The target is an Sm domain-containing protein from Archaea.

Target sequence: MGMESLLEKVLKEWKGHKVAVSVGGDHSFTGTLEDFDEEVILLKDVVDVIGNRGKQMLIGLEDINWIMLLE

Starting minibinder sequence: SKYDIEIRLGRNRNNDPVYSARIFDGDTTYIVTLVILKSGEEFVYYFKQDKEGTIVEISKKELDFDEVEIRVEGDKVIVKVIKN

Predicted starting complex, target first:
């Protein structure tokens, strides 16, 4: 068995919950963490800090600056 | 301009000003977002949204335009979009 990364543990625990995800450190999105794999996360019902909305968003794991559990 | 453009203003969680232009091009919406940090440093982010509502971050060269610019002069937001 390989060791599971902290990020993988967090994504498993937070799946189905509302999160905030930062890209680039100064811009972020909120949405429901719908799914993930080894390359990306999938957010549902996404909104950014100024109200741009999307039904879903793919964010590369390498592009995540931070992720925060909101609910 | 030739494109329908919606501009939004706001602030991020650090209270930095954030400006975006939503550029509607058929079934695709491009979102160009400018963040101005307290230091004065500026960051620009580019996104593409398809007709199903899926957003993906893209690079500037992936925009289907010859020129795209968003900048701030005083109280005004200036958006330039050109495609041949």
């Amino acid at each position: 068995m390989g060791m599971e990364s902290l990020l993988e543990k967090v994504l498993k625990e937070w799946k189905g919950h509302k999160v905030a995800v930062s890209v680039g450190g100064d811009h972020s999105f909120t949405g429901t963490l719908e799914d993930f794999d080894e390359e990306v996360i999938l957010l549902k019902d996404v909104v950014d800090v100024i109200g741009n909305r999307g039904k879903q968003m793919l964010i590369g794991l390498e592009d995540i600056n931070w992720i925060m559990l909101l609910e | 301009s030739k494109y329908d453009i919606e501009i939004r203003l706001g602030r991020n969680r650090n209270n930095d000003p954030v400006y975006s232009a939503r550029i509607f091009d058929g079934d695709t919406t491009y979102i160009v977002t400018l963040v101005i940090l307290k230091s004065g440093e500026e960051f620009v982010y580019y996104f593409k949204q398809d007709k199903e509502g899926t957003i993906v971050e893209i690079s500037k060269k992936e925009l289907d335009f010859d020129e795209v610019e968003i900048r701030v002069e005083g109280d005004k937001v200036i958006v330039k979009v050109i495609k041949n």

All structures and binding outcomes here are a model's in silico predictions, not measurements.

## Mutant 1: R22→K

Binder R22, on strand 2, hydrogen-bonds to target N52. With R22→K in place, the binder is predicted to bind the target more readily, and this mutant becomes the parent sequence.

K22 only grazes N52. Binder R8 trades its hydrogen bond to the target G51 backbone for packing against target I50, and binder G53 gains a backbone hydrogen bond with target Q56. The slimmer side chain may let these other contacts settle.

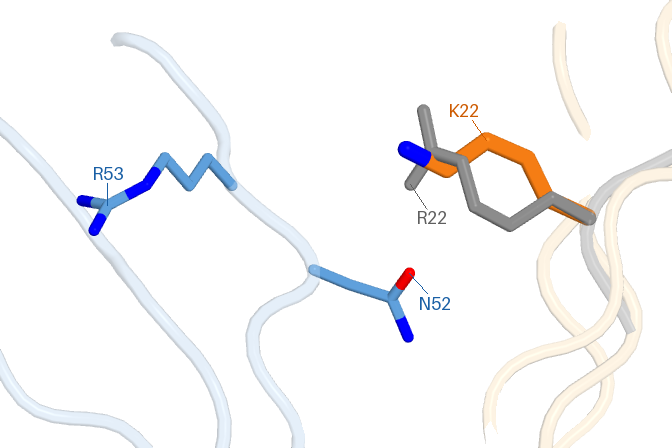
R22→K beside target N52 and R53, with the old side chain in gray, the new one in orange and target residues in blue. Each close-up shows one of several predicted models, with close polar atoms joined by dashes; only those that persist from model to model count as bonds in the text.

## Mutant 2: L9→S

Binder L9, on strand 1, makes marginal contact with target I50. Checked in silico, L9→S looks like an upgrade, and it is carried forward.

Serine is just as peripheral to I50, so the contacts do not explain the gain.

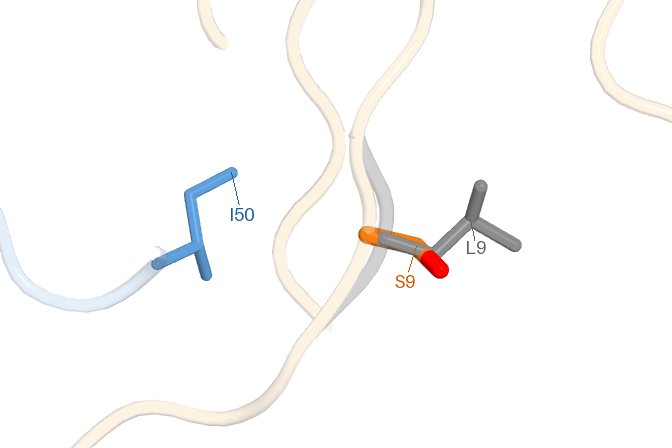
L9→S with target I50.

## Mutant 3: D16→V

Binder D16, on strand 2, sits near another negative charge, target D26. Bottom line on D16→V: poorer predicted binding, so D16 stays.

Valine brushes D26. Binder N12 picks up packing against target V49, while binder V35 loses its contact with D26. Removing a charge repulsion would normally help, but the shift in packing may cost more.

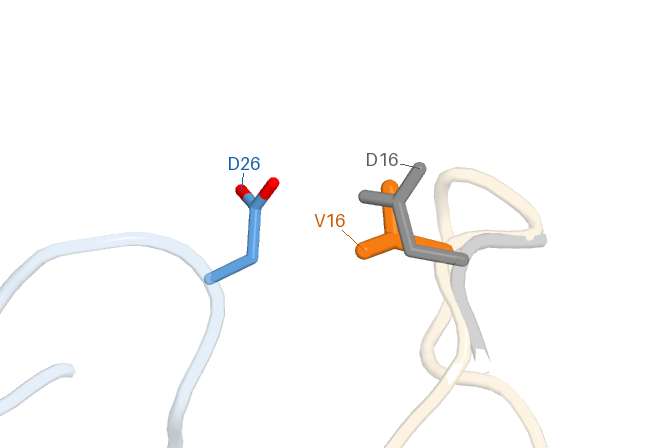
D16→V near target D26.

## Mutant 4: K22→Y

Binder K22, on strand 2, lightly touches target N52. Relative to the parent sequence, K22→Y seems to strongly disfavor complex formation in the model. K22 is kept.

The mutant cannot be placed reliably on the target. Since arginine and lysine both fit here, the site may need a flexible or positive side chain, and tyrosine is neither.

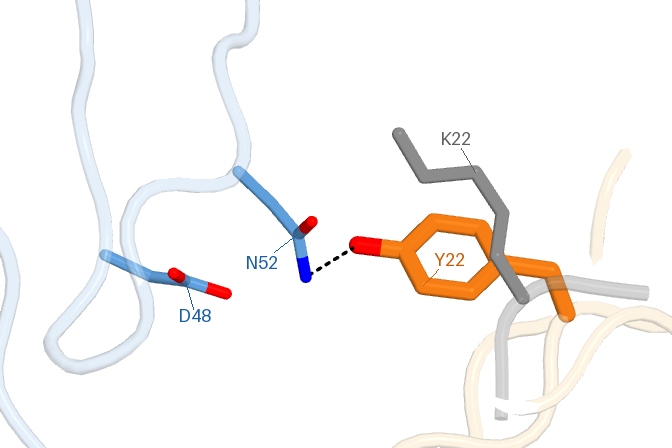
K22→Y with target D48 and N52.

## Mutant 5: F43→R

Binder F43, on strand 4, scarcely reaches target D26. F43→R vs. the parent sequence: stronger predicted binding. The replacement joins K22 and S9 in the parent sequence.

R43 lies against D26 and forms a salt bridge with it. Binder I31 also gains packing with target N52, and binder Y45 with target V23. The likely benefit is that the carboxylate now has a positive partner in place of a nonpolar ring.

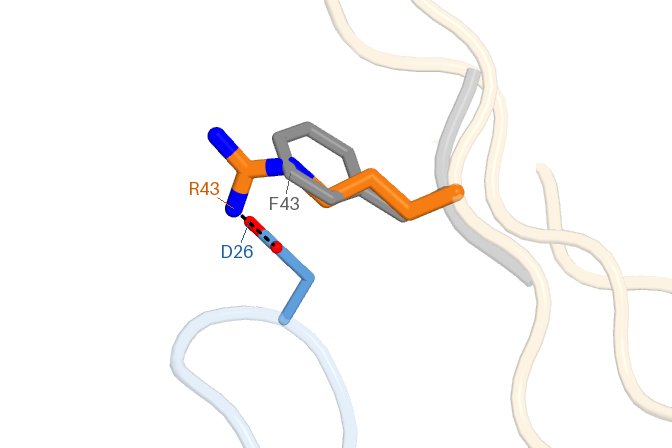
F43→R next to target D26.

## Mutant 6: S20→R

Binder S20, on strand 2, hydrogen-bonds to target N52. S20→R yields a binder expected to grip the target far less firmly than the parent sequence does, and it is dropped.

No dependable bound structure emerges. Serine probably makes its hydrogen bond in a space too tight for arginine.

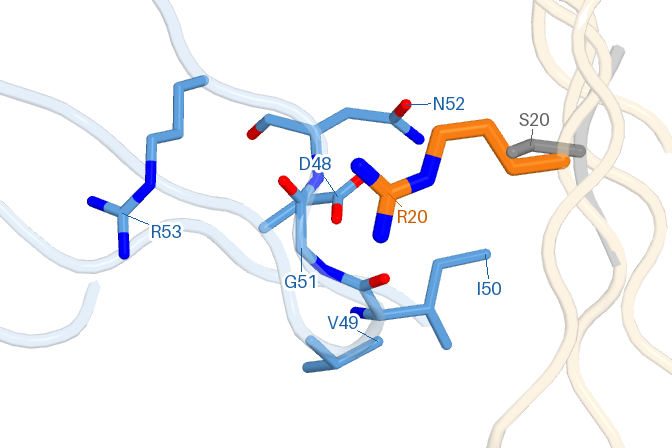
S20→R laid onto the pose of the parent sequence, with target residues D48 through R53.

## Mutant 7: R8→L

Binder R8, on strand 1, rests against target I50 and G51 and hydrogen-bonds to target N52. Carrying R8→L, the binder is predicted to bind less readily, so R8 stays.

Leucine packs only against N52. Arginine seems to do two jobs, covering I50 and G51 with its long chain and donating a hydrogen bond from its tip, and leucine does neither.

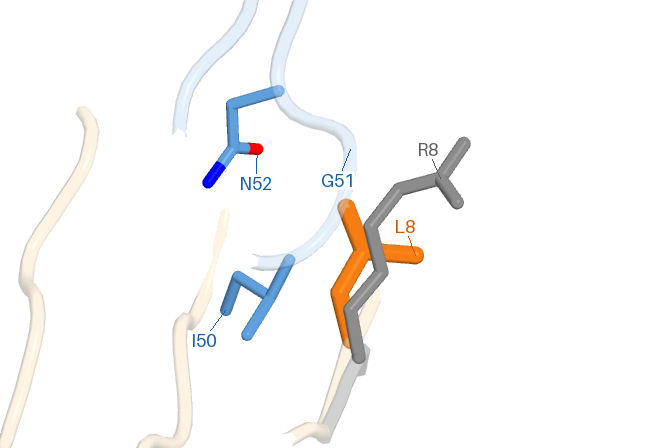
R8→L with target I50, G51 and N52.

## Mutant 8: L37→R

Binder L37, on strand 3, packs against target D26. Checked in silico, L37→R looks like a wash, and the parent sequence is unchanged.

R37 forms a salt bridge with D26, but binder R43 loses its own, and binder F47 loses contact with target V23. The second arginine apparently takes over an existing charge pair without adding one.

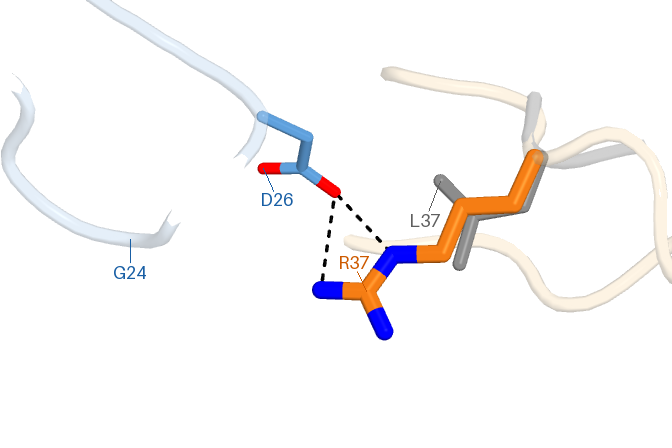
L37→R near target G24 and D26.

## Mutant 9: R13→K/I55→V

Binder R13, in a loop, leans on target W66. Binder I55, on strand 5, packs against target G54 and M57 and makes backbone hydrogen bonds with target Q56 and L58. Bottom line on R13→K/I55→V: poorer computed binding, and neither replacement is kept.

K13 hardly reaches W66. V55 keeps the backbone bonds and M57 but loses G54. Also gone are binder I31's contact with target N52, binder F47's with target V23, and binder Q49's hydrogen bond to the target R53 backbone. Both new side chains are smaller, which may loosen the fit, but their effects cannot be separated.

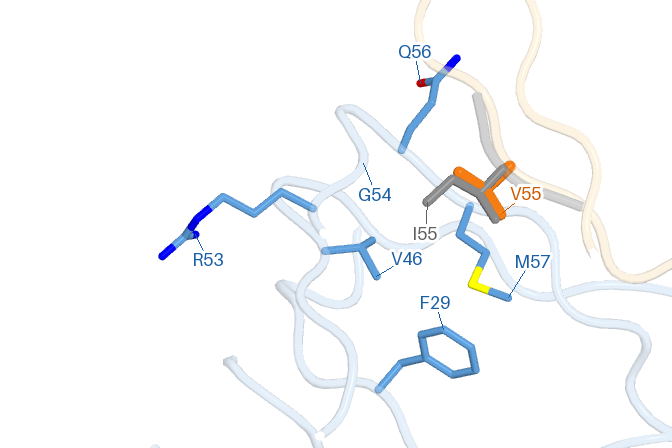
I55→V among target F29, G54, Q56 and M57.

## Mutant 10: Y45→N

Binder Y45, on strand 4, covers target V23, G24 and H27 and hydrogen-bonds to target D26. Relative to the parent sequence, Y45→N is predicted to disfavor complex formation, so Y45 stays.

N45 makes only a hydrogen bond to the G24 backbone, and binder N12 loses its bond to the D26 backbone. A small polar group seems unable to replace the ring's broad packing surface.

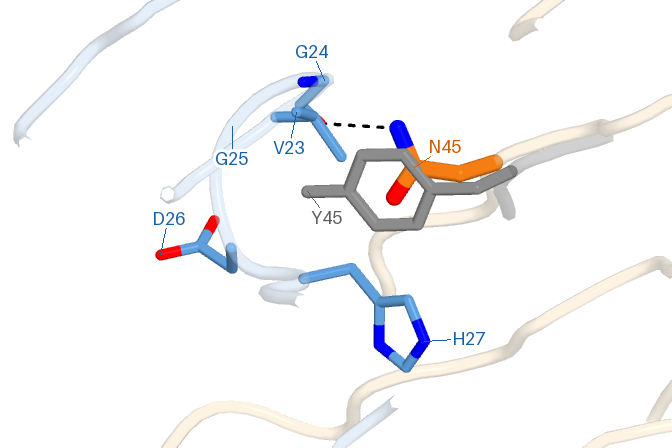
Y45→N with target residues V23 through H27.

## Mutant 11: R11→M

Binder R11, on strand 1, only skims target V49 and I50. R11→M vs. the parent sequence: equivalent in the model. R11 is retained.

Methionine makes the same faint contacts, suggesting that the positive charge here contributes little.

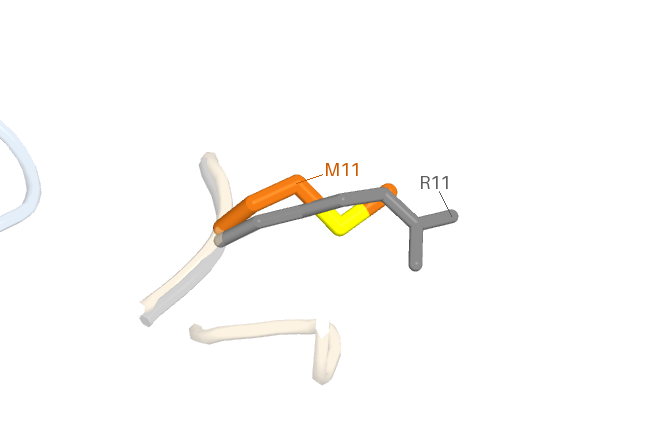
R11→M, with no target residue close enough to be drawn.

## Mutant 12: V18→Y

Binder V18, on strand 2, nestles against target V49 and I50. V18→Y yields a binder predicted to hold the target much less firmly, and it is set aside.

The model finds no trustworthy arrangement of the complex. Compact valine suits these nonpolar loop residues, and tyrosine is probably too large for the space.

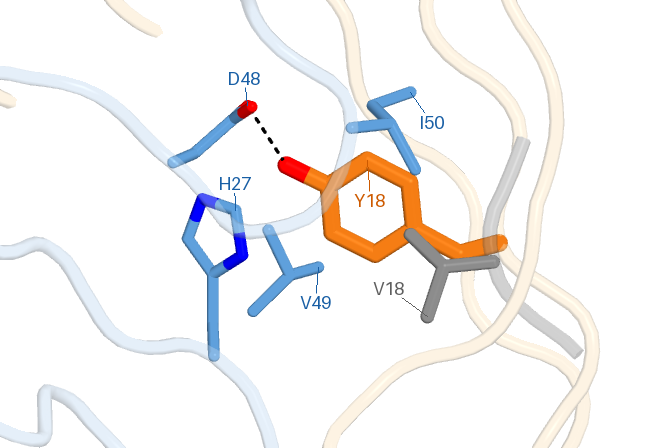
V18→Y with target H27, D48, V49 and I50.

## Mutant 13: I55→M

Binder I55 contacts target G54 and M57 while its backbone pairs strand 5 with target Q56 and L58. With I55→M, the binder is expected to bind as before, and I55 stays.

M55 keeps the backbone pairing and M57, and exchanges G54 for target F29. Binder F47 loses target V23. The position appears to accept another sizeable nonpolar side chain, with gains and losses roughly cancelling.

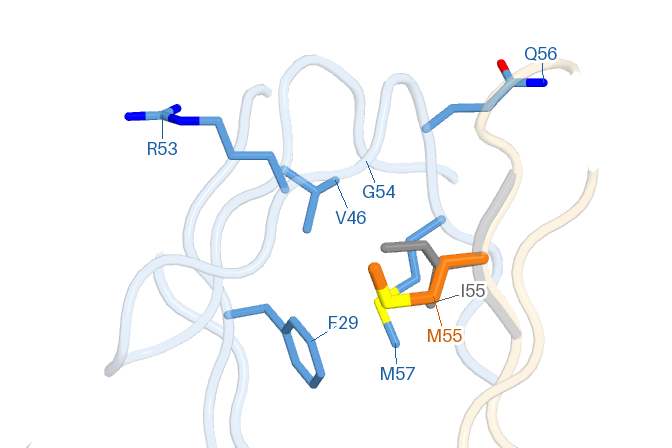
I55→M among target F29, G54, Q56 and M57.

## Mutant 14: E52→Q

Binder E52, in a loop, has only a glancing contact with target K55. Checked in silico, E52→Q looks like neither an upgrade nor a downgrade, and it is not carried forward.

Q52 is similarly remote from K55. The opposite charges in the parent sequence are probably too loosely paired to matter.

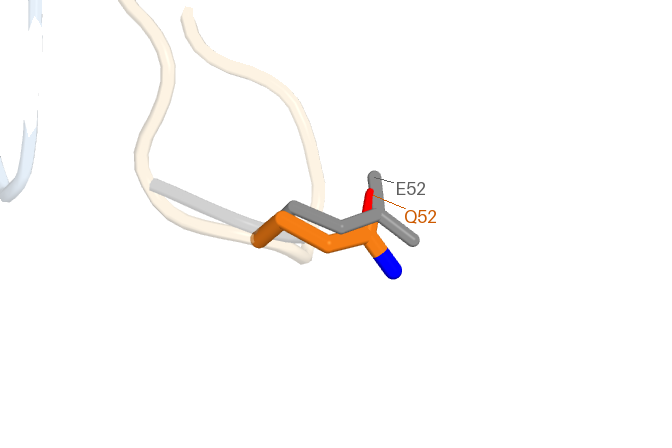
E52→Q, with no target residue within drawing distance.

## Mutant 15: F47→Q

Binder F47, on strand 4, packs against target V23, H27, F29 and M57. Bottom line on F47→Q: poorer modelled binding, so F47 stays.

Glutamine retains only F29, and binder I31 loses target N52. This largely nonpolar, partly aromatic patch likely suits a flat hydrophobic ring better than a polar amide.

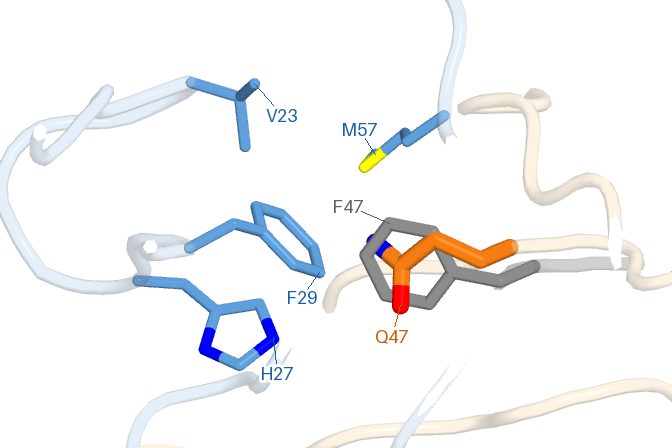
F47→Q with target V23, H27, F29 and M57.

## Mutant 16: R11→Y

Binder R11, on strand 1, lies at the fringe of target V49 and I50. Relative to the parent sequence, R11→Y seems to leave predicted complex formation unaffected. R11 remains.

Tyrosine also makes little contact. Charged, aliphatic and aromatic side chains fare alike here, probably because they lie mostly outside the interface.

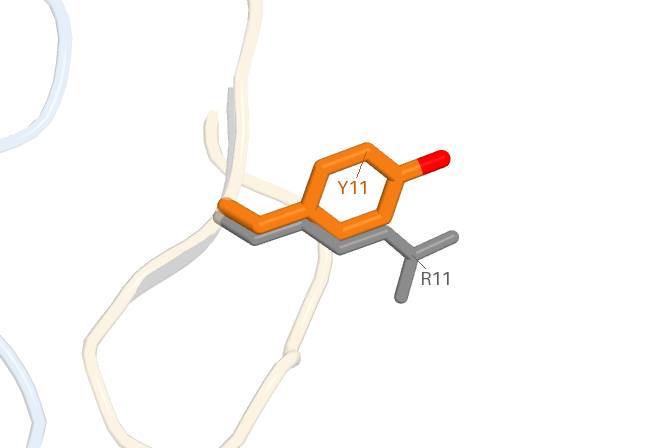
R11→Y, with no target residue near enough to show.

## Mutant 17: G10→L

Binder G10, on strand 1, just meets target I50. G10→L vs. the parent sequence: far weaker predicted binding. G10 is kept.

There is no reliable complex to inspect. The absence of a side chain may be what leaves room for the target loop carrying I50, so a residue can matter despite making little contact.

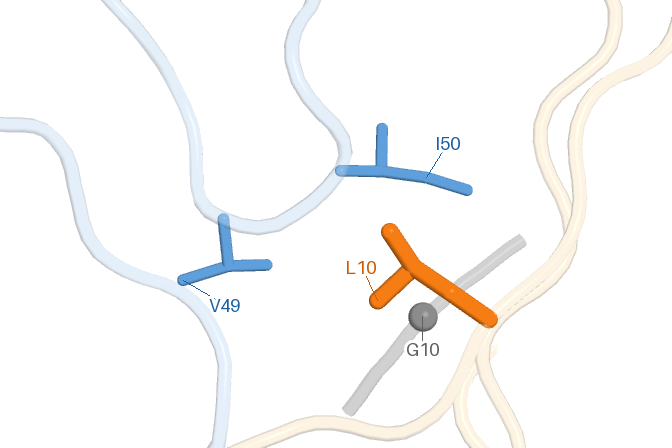
G10→L beside target V49 and I50.

## Mutant 18: Y45→K

Binder Y45, on strand 4, lies across target V23, G24 and H27, with a hydrogen bond to target D26. Y45→K yields a binder computed to grip far less firmly than the parent sequence, and it is discarded.

Lysine still reaches V23 and H27 but loses G24 and the hydrogen bond. Binder V35 gains H27, while binder L37 loses D26 and binder F47 loses V23 and H27. As with asparagine, neighboring contacts suffer, suggesting that tyrosine helps organize this patch. A nearby acid is apparently not enough to make a positive charge useful.

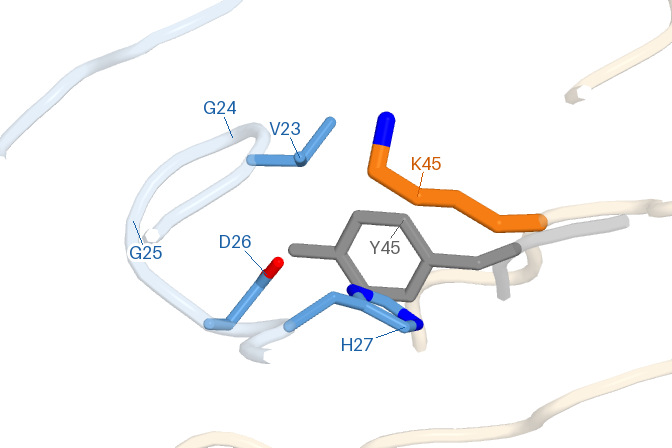
Y45→K with target residues V23 through H27.

## Mutant 19: R13→L/Q49→D

Binder loop residue R13 rests on target W66, and binder Q49, on strand 4, hydrogen-bonds to the target R53 backbone. With R13→L/Q49→D, the binder is predicted to bind more readily, and both replacements are carried forward.

L13 keeps the W66 packing, while D49 has no consistent target contact. Binder T54 gains target L58, whereas binder V18, I31 and Y45 lose target V49, N52 and V23, respectively. Leucine is a plausible nonpolar partner for tryptophan, but neither replacement is tested alone, and the contacts do not clearly explain the gain.

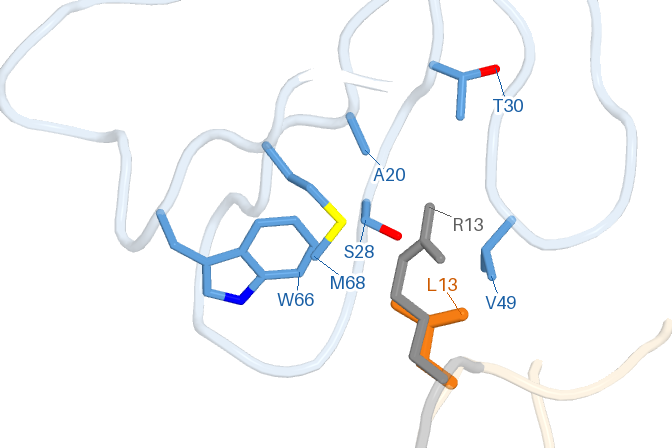
R13→L with target W66 and surrounding residues, including S28, T30, V49 and M68.

## The resulting design

The best design in the series carries L9→S/R13→L/R22→K/F43→R/Q49→D. Its predicted binding is far better than that of the starting sequence, and its interface is modelled with confidence.

Final sequence: SKYDIEIRSGRNLNNDPVYSAKIFDGDTTYIVTLVILKSGEERVYYFKDDKEGTIVEISKKELDFDEVEIRVEGDKVIVKVIKN

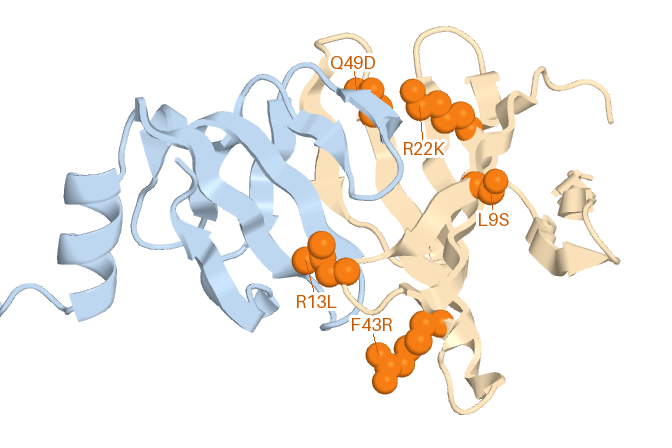
The whole final complex, with the target in pale blue, the binder in pale orange and side chains that differ from the start as orange spheres.

## What this target wants from a binder

The predictions favor a sheet whose strand 5 pairs backbone to backbone with target Q56 and L58, with isoleucine or methionine at binder position 55 against target M57. Beside it, they favor aromatic rings: binder F47 on target H27, F29 and M57, and binder Y45 on target G24, D26 and H27. The polar or charged substitutes tried for these rings all weaken modelled binding. Target D26 is well served by binder R43, and a second arginine at position 37 adds nothing evident.

Around target I50 and N52, the predictions favor a long hydrogen-bond donor at binder position 8, lysine at 22, and small residues at G10, V18 and S20. Bulk at those three small positions, or tyrosine at 22, is especially to be avoided, since each leaves the model without a credible complex.

Binder S9 is favored for reasons the contacts do not reveal, and binder L13, against target W66, has support only in combination with D49. Binder positions 11 and 52 tolerate the replacements tried with little predicted effect.